Side-chain swaps in an antibody against Hfq

The starting design is an antibody Fv modelled against the strands and loops of host factor-I protein Hfq from Cyanobacteriota. Its heavy chain (HC) and light chain (LC) are each numbered sequentially, not by an antibody scheme.

Target: MAIEMDTSLPSIRFLQQYVKEHTPLELQTTTGDRLIGRIAWQDPIYFCLLDDEGHQYLVNRQLVVYVKPVTAPNEG

Starting design: VH: QITLKESGPTLVKPTQTLTLTCSFSGFSLDTRKVGVGWIRQPPGKALEWLALIRRNGRESHTTSLKTRLTISKDTSKNQVVLTMTNMDPVDTATYYCARYDKGYSGIYFSADIWGQGTTVTVSS VL: ELVLTQPPSVSAAPGQKVTISCSGSSSSMRYAFISWYQQLPGTAPKLLIYDNNQRPSGIPDRFSGSKSGTSATLGITGLQTGDEADYYCGTTDPATFSYVFGGGTELTVL

This is the structural model for those sequences.
């Protein structure tokens, strides 16, 4: 049986919109790494994060603390 | 002080290849934060972005001219070179090089320092 | 591909406030970081605003930037005759990591 993403979840719908819109994201891993890029694709287990230098990171969804759009410093 | 200066021919015949060199000082193309690239402006017209190159050699090009443009770097000389093939009179413009900086975002560039520009005329 | 649209021209009297809009063709504009450039007649462009609302050193605070939704705005208060120039917005298209400029806006100070 294949694992499927539950598209009734608001979090999954936001992530799908981010992929569709090529939204640049800040993502923090449980290991403390802060990654900047856009999600090129995703599946139930991984994000593929693409940065502007062409690096691709397969990030395990379960090891992510937060995902947010990159925001301007005017919020500070 | 950070400076960039464009050099190359000012007159090119149709079908010839244009080669422009951007020589810069006051910074090196050695961090992921910066890039160096090219913009042109035909007389009386808007700015048109052409290409940029990053420290790791990763390039971006405007889609409409992708097959005619090559951009390269020589990090030891602090130079970036633009080559544009099959020049046509419509390519007559002022060509600028600029430093691009990603600032806070880590993704979105701004062209923070510009060269003075060089005018290239394409005619028979 | 992302296209940035600006009005071709704007005008106002000295001392007044003027705004210049920059509208993106894609919803990706919602999270974009926009730069603004000033090009005085016969000169190279100069960075005026970066990261939507940040001023480089030497840019007076009467120049401001803001962004809402898919539209960005450059504001100039206390308009001076020396502000007559072309103004361009620009940003990175996150789909391709290429750059794009708006079509430019000619500011006339009457």

All structures and binding changes here come from computer predictions, not measurements.

HC Arg32, Arg54, Arg55 and Lys102 form salt bridges with an acidic stretch of the target, Asp51 to Glu53, while LC Phe97 lies against target Arg38, Leu50, Asp51 and Asp52. HC Ile107, HC Tyr108 and LC Pro94 gather around target Pro24. HC Tyr104, LC Tyr31 and LC Phe33 cover target Pro69 to Pro73. Each mutant is made from, and compared with, the best design so far, called the template.

1. Problem: What does LC F97N do? Solution: Predicted binding is weaker. In CDR-L3, phenylalanine spreads its ring across target Arg38, Leu50, Asp51 and Asp52. The smaller, polar asparagine probably cannot cover that surface, though the mutant has no reliable pose to confirm this.

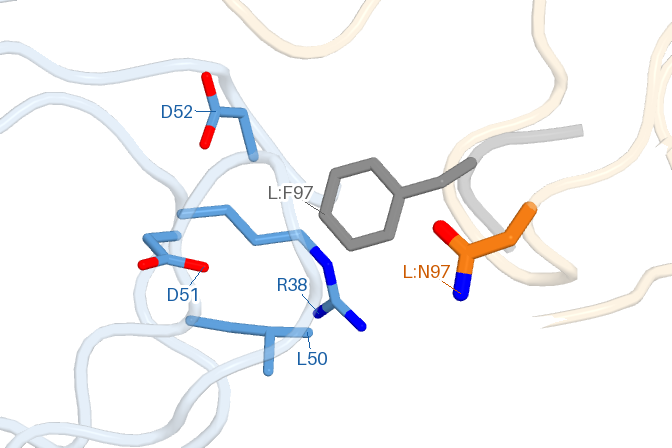
LC F97N, with the old side chain gray, the new one orange, and target Arg38, Leu50, Asp51 and Asp52 blue. These views use one predicted model apiece and draw its polar contacts as dashes; the description keeps to bonds found in a majority of the models.

2. Problem: How does HC I107E fare? Solution: The swap is predicted to be very harmful. This CDR-H3 isoleucine rests on target Pro24 and Ile36, both nonpolar. The mutant's placement is uncertain, but burying a charged glutamate there would plausibly be costly.

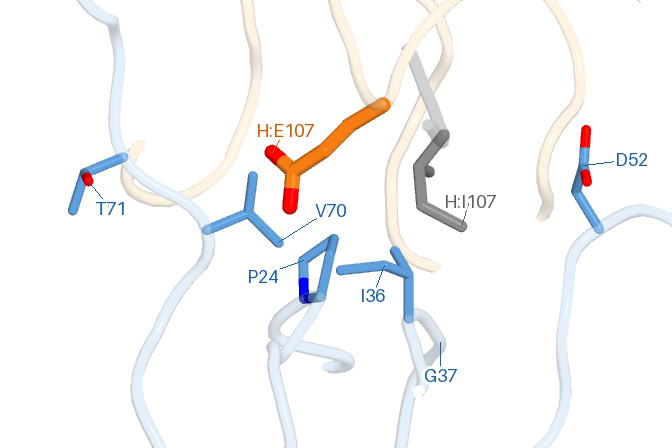
HC I107E laid onto the template's pose, near target Pro24, Ile36 and Gly37.

3. Problem: What follows from HC R58G + LC F33Y? Solution: The pair weakens predicted binding. HC Arg58 lies along target Glu53 and Gly54, and LC Phe33 meets target Val70, Thr71 and Ala72. Glycine removes a side chain and tyrosine adds a hydroxyl. Either could be responsible, and no dependable pose emerges.

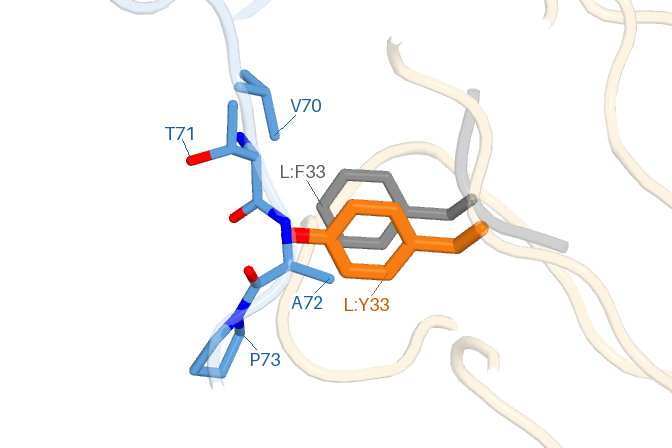
LC F33Y beside target Val70, Thr71, Ala72 and Pro73.

4. Problem: What happens with LC P94T? Solution: Predicted binding is stronger, and this mutant becomes the template. Proline in CDR-L3 leans on target Pro24. Threonine instead hydrogen-bonds to the backbone of target His22, while keeping the backbone hydrogen bond to target Arg38. HC Ile107 now reaches target Gly37 and LC Tyr31 reaches target Pro24, although HC Lys102 loses its packing against target Asp52. The new hydrogen bond, which proline cannot donate, likely contributes to the gain.

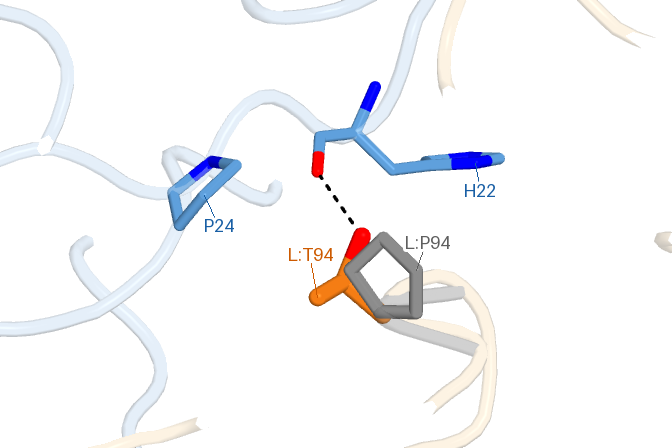
LC P94T beside target His22 and Pro24.

5. Problem: What is the effect of LC F33M? Solution: It is predicted to be harmless but no improvement, so the template stays. Methionine in CDR-L1 keeps the ring's contacts with target Thr71 and Ala72 and gives up Val70. A flexible nonpolar chain seems sufficient here.

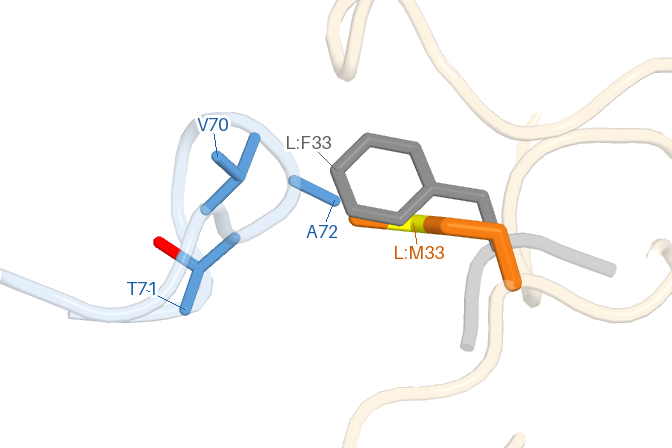
LC F33M beside target Val70, Thr71 and Ala72.

6. Problem: How does HC R58H compare? Solution: The swap is predicted to be helpful and is carried forward. Like arginine, this CDR-H2 histidine sits against target Glu53 and Gly54. Elsewhere, LC Arg30 loses its salt bridge to target Glu21, so the contacts do not explain the gain.

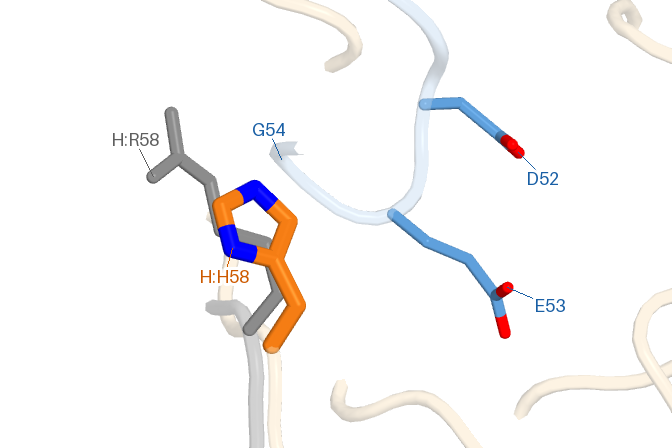
HC R58H beside target Asp52, Glu53 and Gly54.

7. Problem: What comes of HC K102T + LC F97I? Solution: Predicted binding is much weaker. Threonine lacks the charge for lysine's salt bridge to target Asp52, and branched isoleucine replaces the flat ring beside target Arg38 and Leu50. The mutant cannot be placed with confidence, and the swaps' effects cannot be separated.

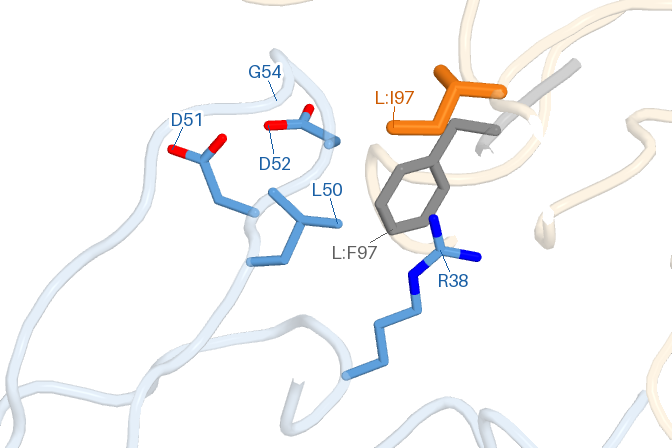
LC F97I beside target Arg38, Leu50, Asp51 and Asp52.

8. Problem: What about HC G57D + LC Y99H? Solution: Together they are predicted to be very harmful. Neither position touches the target consistently, before or after. Yet HC Asn56 loses its hydrogen bond and packing with target Glu53, and HC Arg54 stops resting on that residue, even as HC His58 gains a hydrogen bond to its backbone. Replacing glycine with aspartate might distort CDR-H2 or repel the acidic stretch, but the LC swap may also matter.

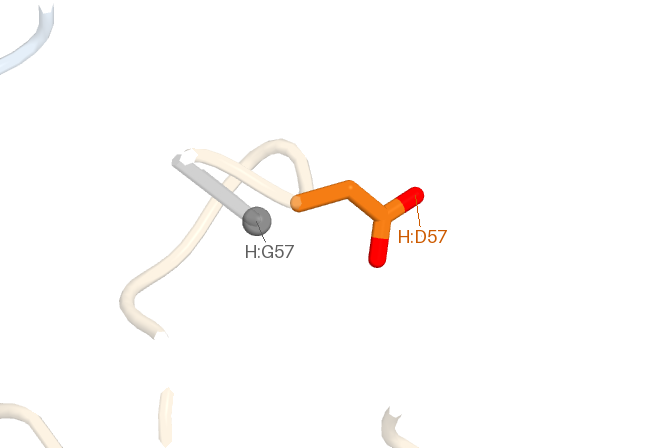
HC G57D, with no target residue close enough to be drawn.

9. Problem: What does HC F109R change? Solution: Predicted binding is about the same, and the template is kept. Phenylalanine only grazes target Asp52, and arginine finds no lasting partner. HC Arg32 loses its salt bridges to target Asp51 and Glu53, while HC Lys102 gains one to Glu53 and HC Tyr108 engages Asp52. These shifts may cancel out.

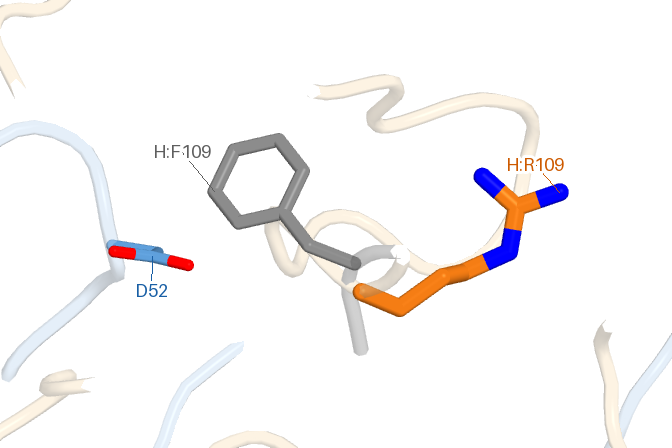
HC F109R near target Asp52.

10. Problem: How does LC F97N fare on the current template? Solution: It makes predicted binding much weaker. The template's ring still covers target Arg38 and Leu50 to Asp52, and the mutant again lacks a trustworthy pose. The swaps adopted since mutant 1 apparently do not make up for losing the ring.

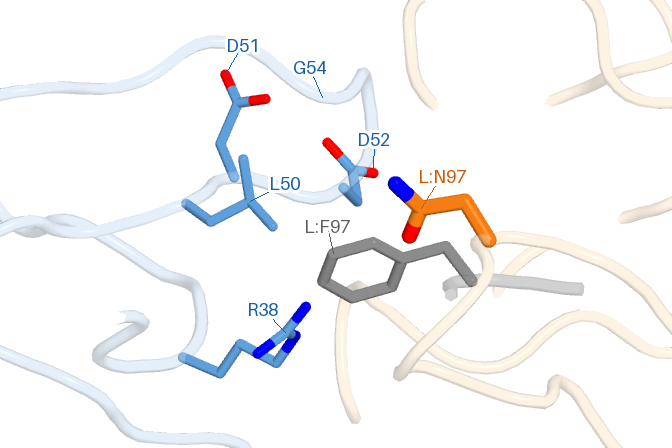
LC F97N beside target Arg38, Leu50, Asp51, Asp52 and Gly54.

11. Problem: What results from HC R54K? Solution: This swap is predicted to be harmful. Arginine forms a salt bridge with target Asp52, hydrogen-bonds to its backbone, and lies against both it and Glu53. Lysine retains only the hydrogen bond. Positive charge alone seems insufficient, perhaps because arginine's broad, flat tip can reach several partners at once.

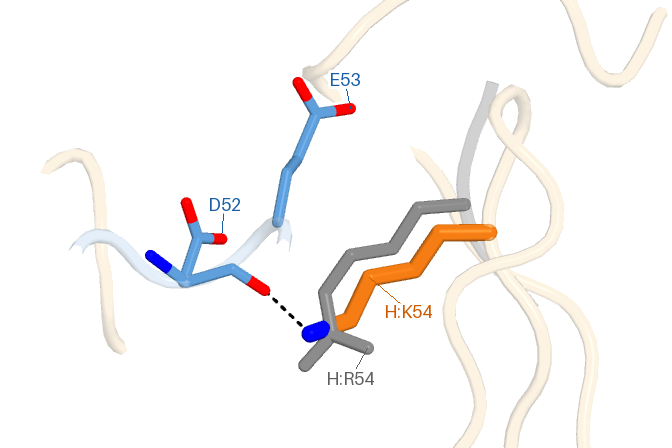
HC R54K beside target Asp52 and Glu53.

12. Problem: Where does HC R54H + HC H58R lead? Solution: Predicted binding becomes much weaker. The shorter HC His54 only brushes target Asp52 and Glu53, and HC Arg32 and Asn56 lose their packing against Glu53. The restored HC Arg58 keeps histidine's contacts and adds a hydrogen bond to the backbone of target Glu53. Losing HC Arg54 is a likely cause, given mutant 11, but the pair also undoes the swap from mutant 6.

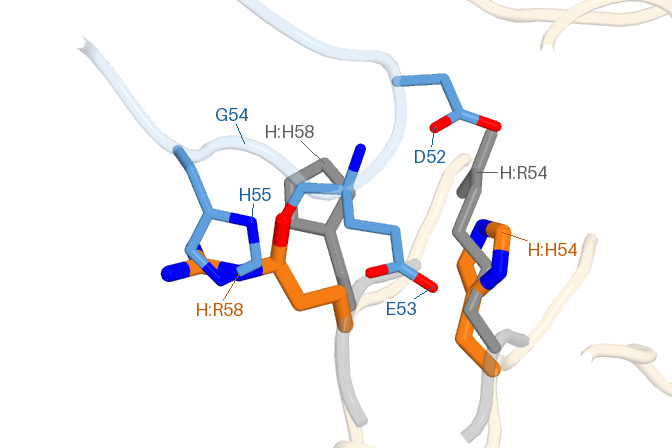
HC R54H + HC H58R beside target Asp52, Glu53, Gly54 and His55.

13. Problem: What happens with HC R55H + HC Y108F? Solution: The pair strengthens predicted binding and joins the template. HC His55 rests against target Glu53 in place of arginine's salt bridge, and HC Lys102 gains a bridge to that glutamate. HC Phe108 stays on target Pro24 without tyrosine's hydroxyl. Meanwhile, HC Arg32 loses its bridge to target Asp51, and HC Asn56 its packing against target Glu53. The gain could reflect rearranged charges or a less polar ring beside proline, since neither swap is tried alone.

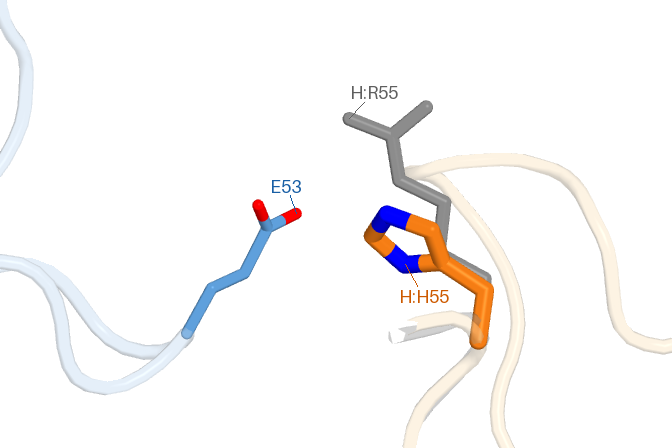
HC R55H beside target Glu53.

14. Problem: How does HC Y104H + LC Y31M compare? Solution: The combination is predicted to be very harmful. HC Tyr104 covers target Ala72 and Pro73, whereas histidine makes no persistent contact. LC Met31 keeps tyrosine's contacts with target Pro24 and Pro69 but loses Thr23. Reduced coverage at either site could account for the drop.

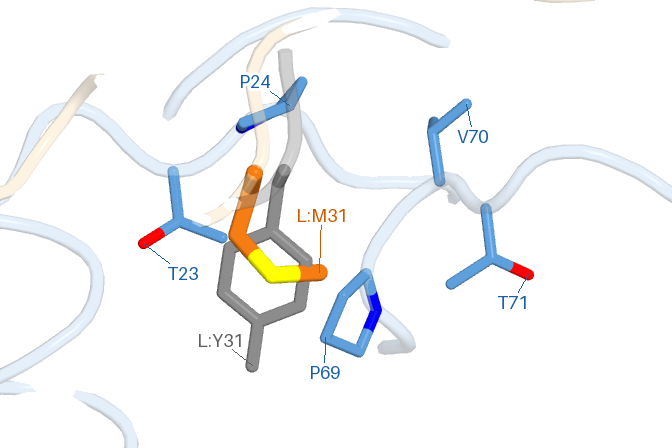
LC Y31M near target Thr23, Pro24 and Pro69.

15. Problem: What does LC S27H + LC F97H do? Solution: Predicted binding is far weaker. In the template, LC Ser27 hydrogen-bonds to target Glu21, and LC Phe97 covers the patch around target Leu50. The mutant's pose is unresolved. Histidine's smaller, more polar ring may be a poor substitute for phenylalanine, though replacing the serine could contribute too.

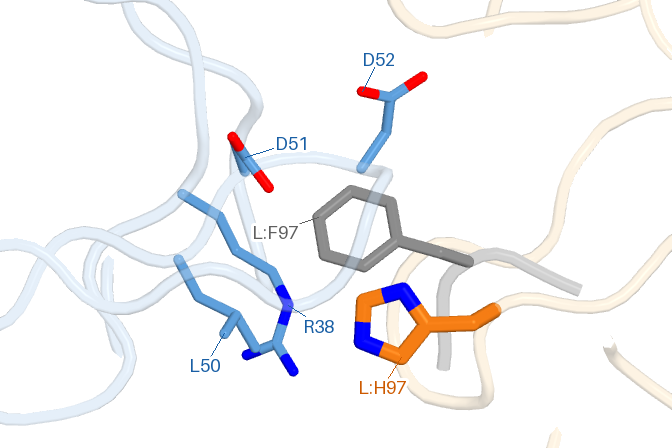
LC F97H beside target Arg38, Leu50, Asp51 and Asp52.

The best design overall is mutant 13, carrying HC R55H + HC R58H + HC Y108F + LC P94T. Its predicted binding is much stronger than the starting design's, and its interface is modelled with confidence.

Final design: VH: QITLKESGPTLVKPTQTLTLTCSFSGFSLDTRKVGVGWIRQPPGKALEWLALIRHNGHESHTTSLKTRLTISKDTSKNQVVLTMTNMDPVDTATYYCARYDKGYSGIFFSADIWGQGTTVTVSS VL: ELVLTQPPSVSAAPGQKVTISCSGSSSSMRYAFISWYQQLPGTAPKLLIYDNNQRPSGIPDRFSGSKSGTSATLGITGLQTGDEADYYCGTTDTATFSYVFGGGTELTVL

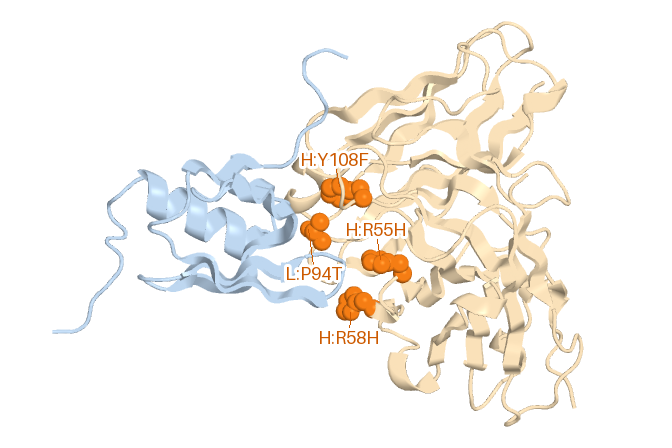
The final complex, with the target pale blue, the binder pale orange, and side chains that differ from the start as orange spheres.

Against this target, the predictions favor a charged grip on Asp52 and Glu53 with nonpolar packing alongside. Single swaps give the clearest support to arginine at HC 54 for the acidic loop, phenylalanine at LC 97 over target Arg38 and Leu50, and nonpolar isoleucine at HC 107 against target Pro24 and Ile36. They also favor a hydrogen-bonding threonine at LC 94 and histidine at HC 58. LC 33 accepts phenylalanine or methionine, and HC 109 tolerates arginine.

Paired swaps give less certain support to histidine at HC 55 with phenylalanine at HC 108, and to keeping HC Lys102, HC Tyr104 and LC Tyr31. The predictions argue against an acid at HC 107, a small polar residue at LC 97, and even lysine at HC 54. They also disfavor HC G57D + LC Y99H, a reminder that positions without steady target contacts can still shape the modelled interface.